Engineer: The site on our target, small ribosomal subunit protein bS16 from Gammaproteobacteria, poses a mixed problem. Exposed phenylalanines want nonpolar cover, clustered arginines want negative or hydrogen-bonding partners, and a glycine-rich loop and an alanine-rich tail offer mostly backbone. One antibody Fv has to satisfy all of it. Here are the sequences, numbered sequentially along each chain.

Target, bS16: MVTIRLSRGGSKKNPFYQIVVADIRSKRDGRYIERLGFYNPTAKGGEIPLRIDRERADYWISQGAQPTDRAKQLLKQAASEAVAA

Starting antibody, heavy-chain then light-chain: VH: QVQLQESGPGLVKPSETLSLTCTVSGGSIRGYLWSWIRQPPGKGLEWIGYIIAGIMTEYNPSLKSRVTISVDTAKNQFSLNLNSVTAADTAVYYCARRSSLKDKDGRKITIIDVWGQGTPVTVSS VL: DIVMTQSPLSLPVTPGEPASMSCRSSQSLVYSNGRNLLDWYLQKPGQSPQLLIYLASNRASGVSDRFSGSGSGTNFTLKISRVEAEDVGVYYCMQHYTFTETFGPGTKVDIK

The two are predicted to dock like this:
């Protein structure tokens, strides 16, 4: 019943993706339970492309949260890199 | 070369708001984690919080109810507001940048790579 | 939240001799890739802190090979193989395993 998914956030001129935990049954306003981090697909140079709180992500996965395919890819990327925290 | 400079009043009265600004020169404010860190006299470093412009803030839980960090992208600055100050808030305040770099294995890591020089703030009647 | 401790809090040293200090965390800092999200900073007298060691054991750019970091999980060590006068200052460990980052209390290194 709980998913880990991307939510488009940021400003009108610079879209970002927030990585969030949400109840899949909640239909109101795209509400989420917890923000786990962010993904900046246009990051360059020393800009931070990906940051995920692995402790909180692992907690929610241990409670049965189902990541979407896109969220799985980012969780795997963060797990193989030291940029997540 | 990126440089950070803190500015603001050095003396703040109790119960008032401490307001500091960090001016970023030699680089863009976009896409980095911009931190405030303080050091009370004779004590260690205390992380206050960080911001990435327009996206996310995180605050030290002990300060969260009183602190706001914000960005002014037009001025290439980020700021700290700390409400309802007491003598316990007397410290040197540093701004700092956390950035991504590749380590020797080619993997991306994050580090705090640039620090301001620090600005002393005294909270006193 | 993660509590960081350091020992000793004060470390008098003799130039030319080795020095060692430790950092401990209240929970494991081991990330899923096996790396420890623990950095070391040196604050020389009158200066801002500077990165010394990242991810427990990696020297930052420009840092002398006299400095080495080691440890994993909850226990970490910083060593100076031969102390020089320029090494005086306060050494802080810092965890960034969580988004709410935490510094240790510092180890003050002084010449005897």
């Amino acid at each position: 019943m709980v998913t880990i998914r991307l939510s488009r956030g940021g400003s009108k001129k610079n879209p970002f993706y927030q990585i969030v935990v949400a109840d899949i049954r909640s239909k109101r306003d795209g509400r989420y339970i917890e923000r786990l981090g962010f993904y900046n697909p246009t990051a360059k140079g020393g800009e931070i492309p990906l940051r995920i709180d692995r402790e909180r992500a692992d907690y929610w996965i241990s409670q049965g949260a189902q990541p979407t395919d896109r969220a799985k890819q980012l969780l795997k990327q963060a797990a193989s890199e030291a940029v997540a925290a | 070369q990126v440089q950070l400079q803190e500015s603001g009043p050095g003396l703040v009265k109790p119960s008032e708001t401490l307001s500091l600004t960090c001016t970023v020169s030699g680089g863009s404010i976009r896409g980095y984690l911009w931190s405030w860190i303080r050091q009370p006299p004779g004590k260690g470093l205390e992380w206050i919080g960080y911001i990435i412009a327009g996206i996310m803030t995180e605050y030290n839980p002990s300060l969260k109810s009183r602190v706001t960090i914000s960005v002014d992208t037009a001025k290439n600055q980020f700021s700290l507001n700390l409400n309802s100050v007491t003598a316990a808030d007397t410290a040197v305040y540093y701004c700092a940048r956390r950035s991504s770099l590749k380590d020797k294995d080619g993997r991306k890591i994050t580090i705090i790579d640039v620090w301001g020089q620090g600005t002393p703030v005294t909270v006193s009647s | 939240d993660i509590v960081m401790t350091q020992s000793p809090l004060s470390l008098p040293v003799t130039p030319g001799e080795p020095a060692s200090m430790s950092c401990r965390s209240s929970q494991s800092l081991v990330y899923s890739n096996g790396r420890n999200l623990l950095d070391w900073y040196l604050q020389k007298p009158g200066q801002s802190p500077q990165l010394l060691i990242y991810l427990a054991s990696n020297r930052a750019s420009g840092v002398s090979d006299r400095f080495s970091g080691s440890g994993s999980g909850t226990n970490f060590t910083l060593k100076i193989s031969r102390v020089e006068a320029e090494d005086v200052g306060v050494y802080y460990c810092m965890q960034h395993y969580t988004f709410t980052e935490t510094f240790g209390p510092g180890t003050k290194v002084d010449i005897k």

Analyst: One caution first: the structures and the outcomes are all computed from predicted interfaces, and nothing here has been measured. In the starting model, heavy-chain Ile52, Ile55 and Met56 cover target Phe38, light-chain Glu101 forms a salt bridge with target Arg51, and light-chain Phe99 lies across target Leu36, Gly37 and Arg51 to Asp53.

Engineer: The first mutant pairs heavy-chain threonine 110 to valine, in CDR-H3, with light-chain tyrosine 97 to serine, in CDR-L3. How does it compare?

Analyst: Thr110 makes only marginal contact with target Ile48, Val83 and Ala85, while Tyr97 packs against target Glu55. The pair is disfavored by the calculation, so the working design stays. Val110 does pack on Ile48 and Val83, but Ser97 holds no steady contact and the Glu101 salt bridge to Arg51 disappears. Losing that charge pairing probably costs more than the added nonpolar contact returns.

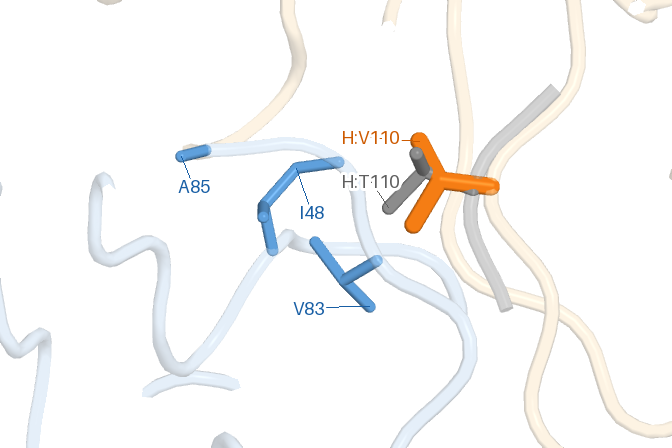
Heavy-chain threonine 110 to valine near target Ile48, Val83 and Ala85, with the old side chain gray, the new one orange and the target blue. Here and below, any dashes link polar atoms that lie close in one sampled model; the text counts only contacts that most of the models share.

Engineer: Next, three mutations together: heavy-chain glycine 31 to aspartate and tyrosine 32 to glycine, both in CDR-H1, and light-chain asparagine 33 to glutamine, in CDR-L1.

Analyst: Gly31 shares a backbone-to-backbone hydrogen bond with target Ile48, and Tyr32 packs on target Gly46 and Glu47. Asn33 bonds with the backbones of target Ala79 and Glu81. This mutant is strongly disfavored by the calculation and is dropped. The model can't place it reliably, so there are no new contacts to read. One plausible factor is aspartate's negative charge arriving near Glu47, but the three changes can't be separated.

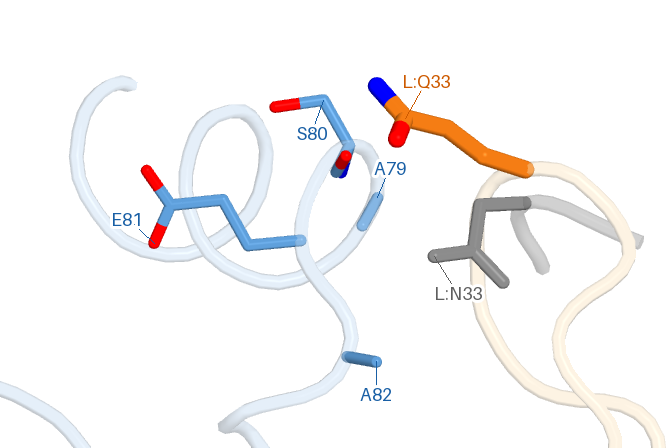
Light-chain asparagine 33 to glutamine, laid onto the earlier design's pose, near target Ala79, Ser80, Glu81 and Ala82.

Engineer: What if heavy-chain tyrosine 32 to tryptophan keeps an aromatic there, alongside light-chain asparagine 33 to glycine?

Analyst: The same contacts are at stake: Tyr32 on Gly46 and Glu47, Asn33 on the backbones of Ala79 and Glu81. Again the calculation strongly disfavors the change, and the working design is unchanged. No trustworthy placement emerges. Glycine has no side chain to replace asparagine's hydrogen bond, which may contribute, though tryptophan's extra bulk could matter as much.

Engineer: Heavy-chain arginine 98 in CDR-H3 sits near target Arg51, like charge facing like. The next mutant has arginine 98 to aspartate, plus light-chain tyrosine 31 to isoleucine in CDR-L1.

Analyst: Tyr31 packs on target Arg54 and Ala84. The combination is disfavored by the calculation and isn't kept. Asp98 finds no salt bridge, only a marginal touch on Ile48. Ile31 still packs on Arg54, now with Ala79, and a few contacts appear elsewhere, but Asn33 loses its bond to the Glu81 backbone. The contacts don't clearly explain the result.

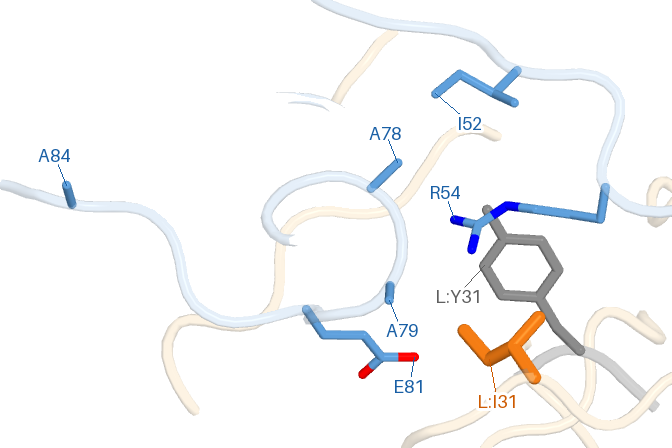
Light-chain tyrosine 31 to isoleucine near target Ile52, Arg54, Ala78, Ala79, Glu81 and Ala84.

Engineer: Now heavy-chain lysine 108 to isoleucine, in CDR-H3, with light-chain arginine 35 to lysine, in CDR-L1.

Analyst: Lys108 only grazes target Glu81, Ala82 and Val83, and Arg35 packs on Ala82. This pair is favored by the calculation, and both mutations enter the working design. Ile108 packs on target Pro49 and Val83 and gains a backbone-to-backbone hydrogen bond with Val83, whereas Lys35 has only slight contact with Ala82. A nonpolar side chain probably suits the Pro49 and Val83 surface better than a charged one.

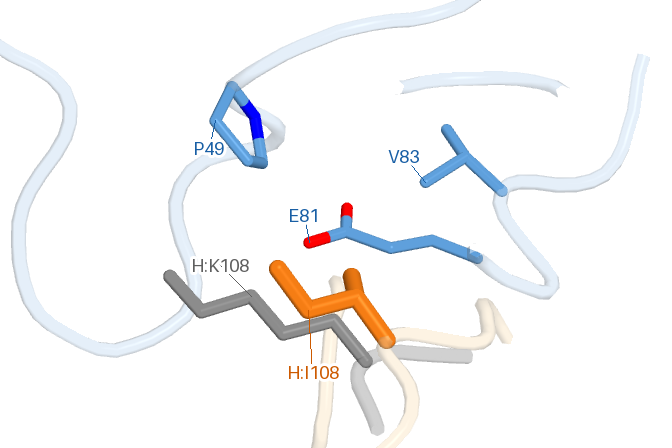
Heavy-chain lysine 108 to isoleucine near target Pro49, Glu81 and Val83.

Engineer: On that new background: heavy-chain serine 100 to phenylalanine, heavy-chain isoleucine 109 to proline, and light-chain asparagine 33 to aspartate.

Analyst: Ser100, in CDR-H3, bonds through its backbone to Gly46 and through its side chain to the backbones of Gly46 and Glu47. Ile109 packs on Ala82, and Asn33 now has only marginal contact with Glu81 and Ala82. The mutant is strongly disfavored by the calculation and set aside, with no dependable pose. Phenylalanine is much larger than serine and can't make its side-chain hydrogen bonds, a likely but unisolated problem.

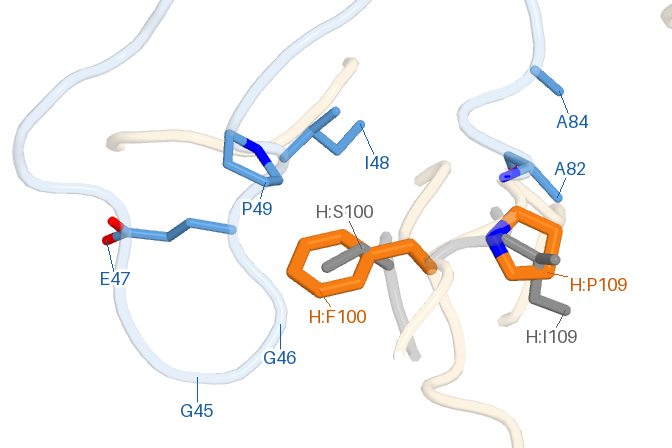
Heavy-chain serine 100 to phenylalanine and isoleucine 109 to proline, laid onto the earlier design's pose, near target Gly45 to Pro49, Ala82 and Ala84.

Engineer: Another triple: heavy-chain tyrosine 50 to alanine in CDR-H2, light-chain serine 32 to glutamine, and light-chain phenylalanine 99 to proline.

Analyst: Tyr50 hydrogen-bonds to and packs on Arg51, Ser32 bonds to Arg54, and Phe99 covers Leu36, Gly37, Arg51, Ile52, Asp53 and Ala85. The calculation disfavors the set, so none of it carries forward. Ala50 and Gln32 make no steady contact, and Pro99 keeps only Asp53. The likely cost is lost side-chain surface and hydrogen bonding around Arg51, though no single mutation can be blamed.

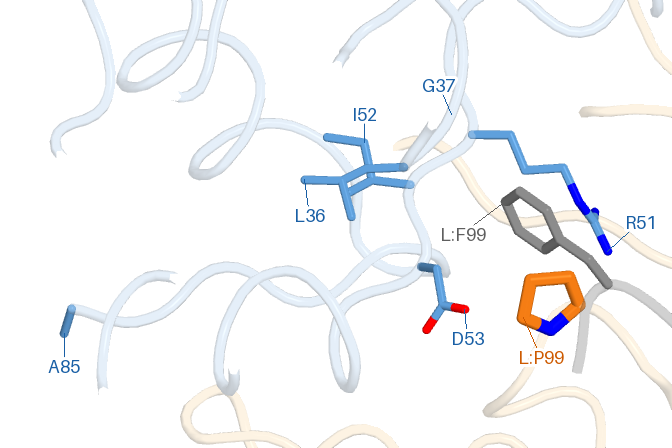
Light-chain phenylalanine 99 to proline near target Leu36, Gly37, Arg51, Ile52, Asp53 and Ala85.

Engineer: Consider heavy-chain glycine 31 to lysine with light-chain serine 32 to phenylalanine.

Analyst: Gly31 holds the backbone bond with Ile48, and Ser32 the bond to Arg54. Together the replacements are disfavored by the calculation, and the working design stands. The pose shifts: Lys31 moves to Glu47, and Phe32 packs broadly on Ile52, Arg54, Leu75, Ala78 and Ala79. Meanwhile, heavy-chain Arg30 loses Asn14, Asn40 and Thr42. Added contact evidently isn't enough here, perhaps because the larger side chains disturb the earlier fit.

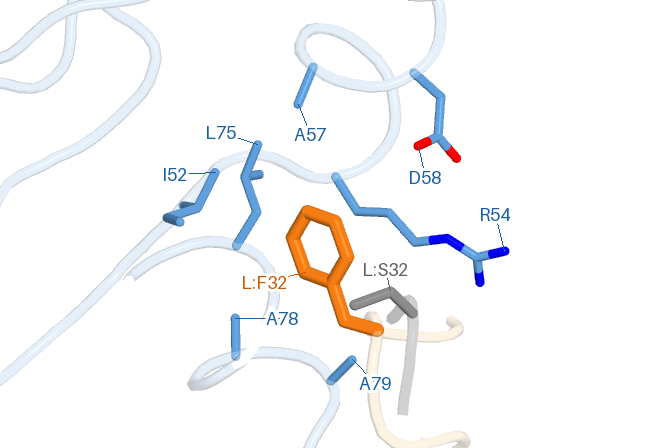
Light-chain serine 32 to phenylalanine, with the old binder laid onto the new pose, near target Ile52, Arg54, Ala57, Asp58, Leu75, Ala78 and Ala79.

Engineer: The next mutant carries heavy-chain isoleucine 108 to methionine, light-chain serine 32 to glutamate, and light-chain phenylalanine 99 to methionine.

Analyst: Ile108 sits on Pro49 and Val83, Ser32 bonds to Arg54, and Phe99 covers the strand around Arg51. The calculation neither favors nor disfavors this mutant, so the working design remains. Met108 packs on Pro49 and Glu81, while Met99 keeps just Arg51 and Asp53. Glu32 gains a salt bridge with Arg54 but also comes near negatively charged Asp58, so its attraction and repulsion may partly cancel.

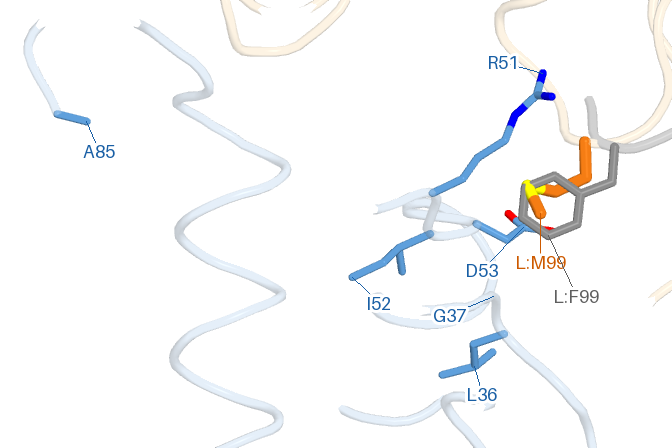
Light-chain phenylalanine 99 to methionine near target Leu36, Gly37, Arg51, Ile52, Asp53 and Ala85.

Engineer: Two smaller-looking changes: heavy-chain serine 100 to glycine, and light-chain phenylalanine 99 to tyrosine.

Analyst: Ser100 has its backbone and side-chain bonds to the Gly46 and Glu47 loop, plus packing on Ile48, and Phe99 its broad nonpolar cover. The pair is disfavored by the calculation and goes no further. Gly100 keeps only the backbone bond with Gly46. Tyr99 gains hydrogen bonds to the backbones of Ile52 and Asp53 but leaves Leu36 and Gly37. The missing serine side chain is a plausible cause, not an isolated one.

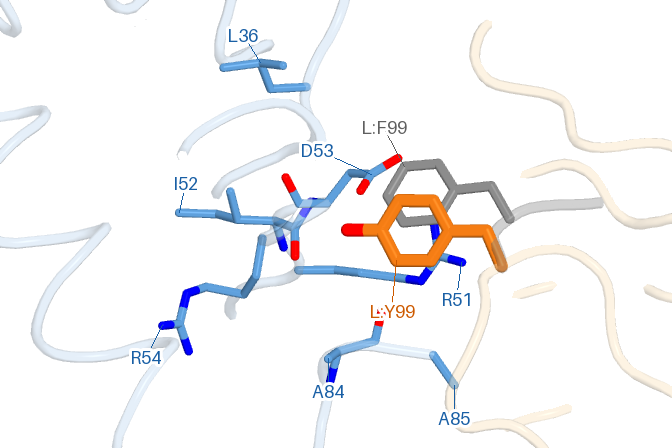
Light-chain phenylalanine 99 to tyrosine near target Leu36, Arg51 to Arg54, Ala84 and Ala85.

Engineer: What about heavy-chain alanine 53 to asparagine, in CDR-H2, and light-chain threonine 98 to serine, in CDR-L3?

Analyst: Ala53 packs on target Phe16, and Thr98 scarcely reaches Ala85. Both mutations join the working design, because the combination is favored by the calculation. Asn53 still packs on Phe16, and Ser98 has a marginal contact with Arg51. Light-chain Tyr31 exchanges a bond to the Ala78 backbone for one to the Ile52 backbone and leaves Ala82. These modest differences don't really account for the gain.

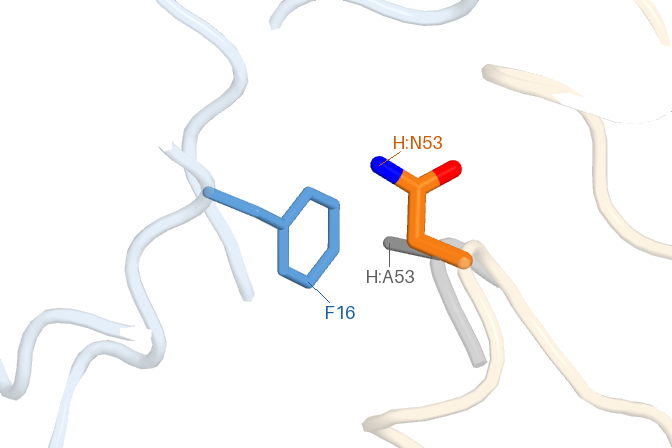
Heavy-chain alanine 53 to asparagine near target Phe16.

Engineer: Now charge: heavy-chain arginine 107 to lysine in CDR-H3, which preserves it, and light-chain glutamate 101 to arginine in CDR-L3, which reverses it.

Analyst: Arg107 packs on Glu81, and Glu101 forms the salt bridge with Arg51. The mutant is disfavored by the calculation and isn't adopted. Lys107 bonds to the Ser80 backbone instead. Arg101 bonds to the Ala85 backbone but sits near Arg51, and heavy-chain Leu33 and Tyr50 lose their Arg51 contacts. Replacing attraction with repulsion at Arg51 is the likeliest reason.

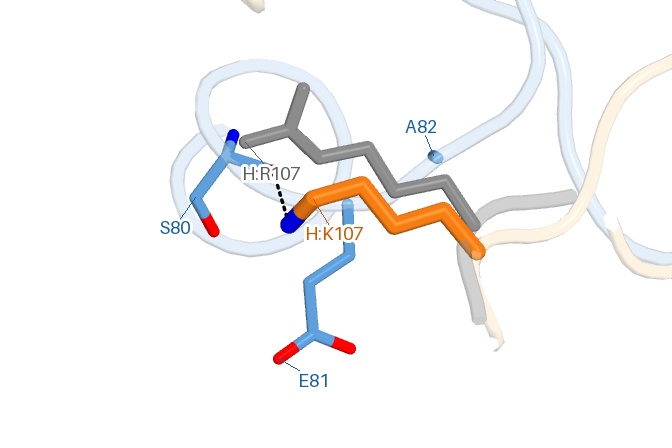
Heavy-chain arginine 107 to lysine near target Ser80, Glu81 and Ala82.

Engineer: Three heavy-chain mutations follow: glycine 31 to proline and leucine 33 to isoleucine in CDR-H1, and glycine 106 to serine in CDR-H3.

Analyst: Gly31 still has its backbone bond with Ile48, Leu33 packs on Ile48 and Arg51, and Gly106 has no steady contact. The calculation strongly disfavors the triple, leaving the working design as it is. The model finds no reliable arrangement. Proline lacks the backbone hydrogen that glycine has and is more rigid, so it may upset this loop, but the other two changes remain possible contributors.

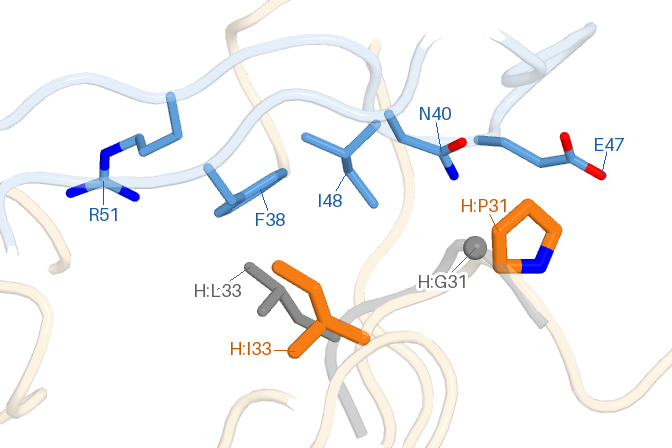
Heavy-chain glycine 31 to proline and leucine 33 to isoleucine near target Phe38, Asn40, Glu47, Ile48 and Arg51.

Engineer: Try heavy-chain tryptophan 34 to leucine, light-chain valine 30 to leucine, and light-chain phenylalanine 99 to leucine.

Analyst: Trp34, in CDR-H1, and Val30, in CDR-L1, have no steady target contact. Phe99 packs on Leu36, Gly37, Arg51, Ile52 and Asp53. The triple is favored by the calculation, and all three mutations are carried forward. Leu99 keeps everything but Ile52, while heavy-chain Leu33 gains Phe38 and Met56 gains Phe16 and Gln18. Leucine is still nonpolar, which probably lets it keep most of Phe99's role; the separate contributions are unknown.

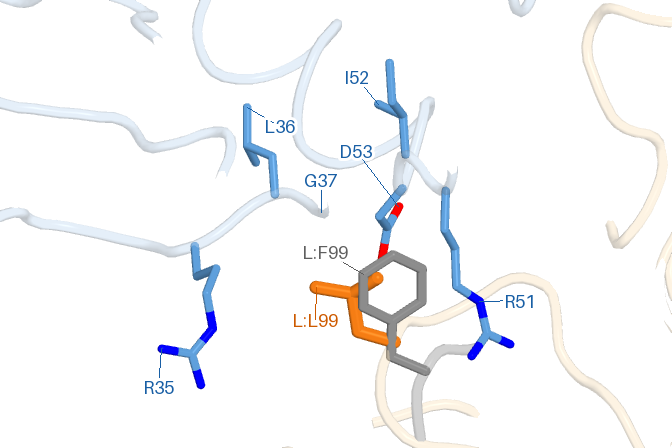
Light-chain phenylalanine 99 to leucine near target Arg35, Leu36, Gly37, Arg51, Ile52 and Asp53.

Engineer: From there, heavy-chain asparagine 53 to glutamine, and light-chain tyrosine 97 to threonine.

Analyst: Asn53 packs on Phe16. Tyr97 packs on Glu55 and hydrogen-bonds to its backbone. The pair is strongly disfavored by the calculation and is rejected. Gln53 still packs on Phe16, but Thr97 holds nothing steadily. The pose moves, and light-chain Gln27 loses Glu55 while Tyr31 loses Arg54 and Ala78. Threonine is probably too small to replace tyrosine's contacts.

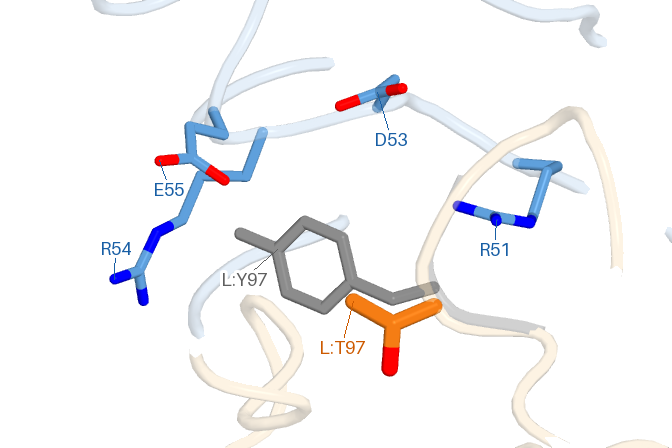
Light-chain tyrosine 97 to threonine near target Arg51, Asp53, Arg54 and Glu55.

Engineer: Light-chain only this time: serine 32 to histidine in CDR-L1 and histidine 96 to tyrosine in CDR-L3.

Analyst: Ser32 now bonds to the Ala78 backbone and packs on Ala79, and His96 uses its own backbone to bond Arg51. The calculation puts this mutant level with the working design, which is retained. His32 packs on Arg54 and Ala79 and bonds to Asp58, and Tyr96 keeps the backbone bond. However, heavy-chain Ser100 loses its side-chain bonds to Gly46 and Glu47, so gains and losses may offset.

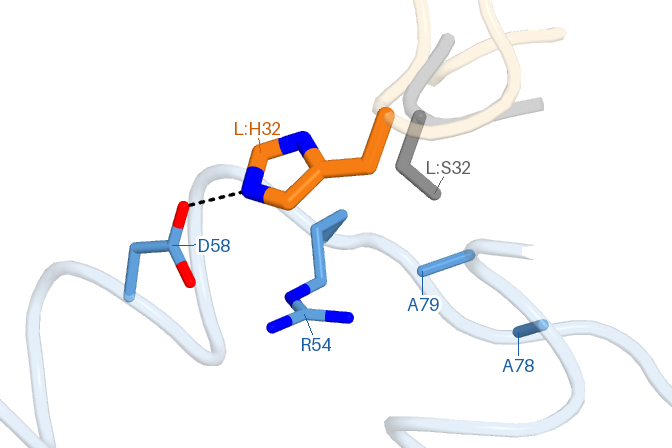
Light-chain serine 32 to histidine near target Arg54, Asp58, Ala78 and Ala79.

Engineer: Next, heavy-chain leucine 33 to tryptophan with heavy-chain serine 99 to alanine.

Analyst: Leu33 packs on Phe38, Ile48 and Arg51, and Ser99 has slight contact with Gly46 and Ile48. The calculation strongly disfavors this one, and it is left out. No pose is reliable enough to interpret. Tryptophan is far larger than leucine, so crowding is a reasonable suspicion.

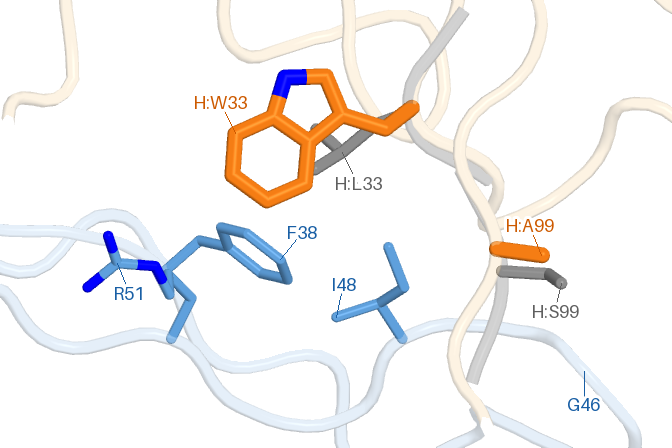
Heavy-chain leucine 33 to tryptophan and serine 99 to alanine near target Phe38, Gly46, Ile48 and Arg51.

Engineer: And heavy-chain glycine 31 to valine, tyrosine 32 to phenylalanine and arginine 98 to isoleucine together?

Analyst: Gly31 keeps the Ile48 backbone bond, Tyr32 packs on Gly46 and Glu47, and Arg98 sits near like-charged Arg51. The triple is strongly disfavored by the calculation, so the working design holds. With no confident placement, the contacts can't say why. Valine's added bulk at Gly31 is one candidate.

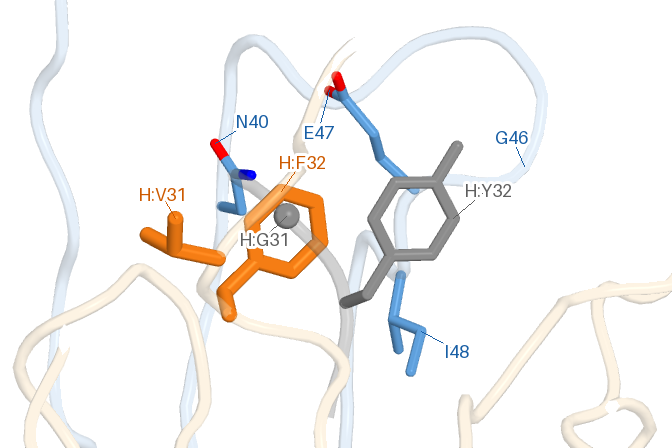
Heavy-chain tyrosine 32 to phenylalanine and glycine 31 to valine, laid onto the earlier design's pose, near target Asn40, Gly46, Glu47 and Ile48.

Engineer: Which design stands at the end?

Analyst: The one that gained the leucines at heavy-chain 34 and light-chain 30 and 99. It also carries heavy-chain Asn53 and Ile108 and light-chain Lys35 and Ser98, and it is strongly favored over the start by the calculation.

Final antibody, heavy-chain then light-chain: VH: QVQLQESGPGLVKPSETLSLTCTVSGGSIRGYLLSWIRQPPGKGLEWIGYIINGIMTEYNPSLKSRVTISVDTAKNQFSLNLNSVTAADTAVYYCARRSSLKDKDGRIITIIDVWGQGTPVTVSS VL: DIVMTQSPLSLPVTPGEPASMSCRSSQSLLYSNGKNLLDWYLQKPGQSPQLLIYLASNRASGVSDRFSGSGSGTNFTLKISRVEAEDVGVYYCMQHYSLTETFGPGTKVDIK

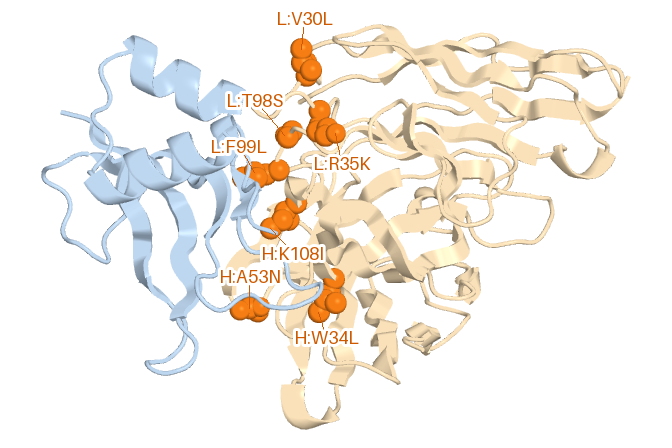
The whole final complex, with the target pale blue, the binder pale orange and the side chains that differ from the start shown as orange spheres.

Engineer: So what does this target want from a binder?

Analyst: The predictions favor nonpolar side chains over the phenylalanines: heavy-chain Ile52, Ile55 and Met56, with Leu33 reaching Phe38 and Ile48. At heavy-chain 108, isoleucine suits Pro49, and methionine appears tolerated. At light-chain 99, leucine belongs to a favored combination and methionine to a neutral one, while the proline and tyrosine combinations do worse.

Around Arg51, they favor keeping light-chain Glu101 for its negative charge and heavy-chain Tyr50 for packing and hydrogen bonding. Light-chain Tyr97 looks valuable at Glu55, since both mutants with smaller replacements lose that contact and fare worse.

At the glycine-rich loop, the model favors small heavy-chain residues that leave the backbone accessible: Gly31 beside Ile48, and Ser100 with its side-chain hydrogen bonds. Tyr32 also seems best left alone. Every mutant changing Gly31, Tyr32 or Ser100 is disfavored, though always alongside another mutation. Light-chain Ser32 is more permissive: glutamate and histidine appear in neutral mutants, glutamine and phenylalanine in disfavored ones.

What to avoid, then, is positive charge in place of Glu101, bulk at Gly31 or Ser100, and small substitutes for Tyr97. Most of these lessons come from combined mutations, so they are best treated as hypotheses to test one residue at a time.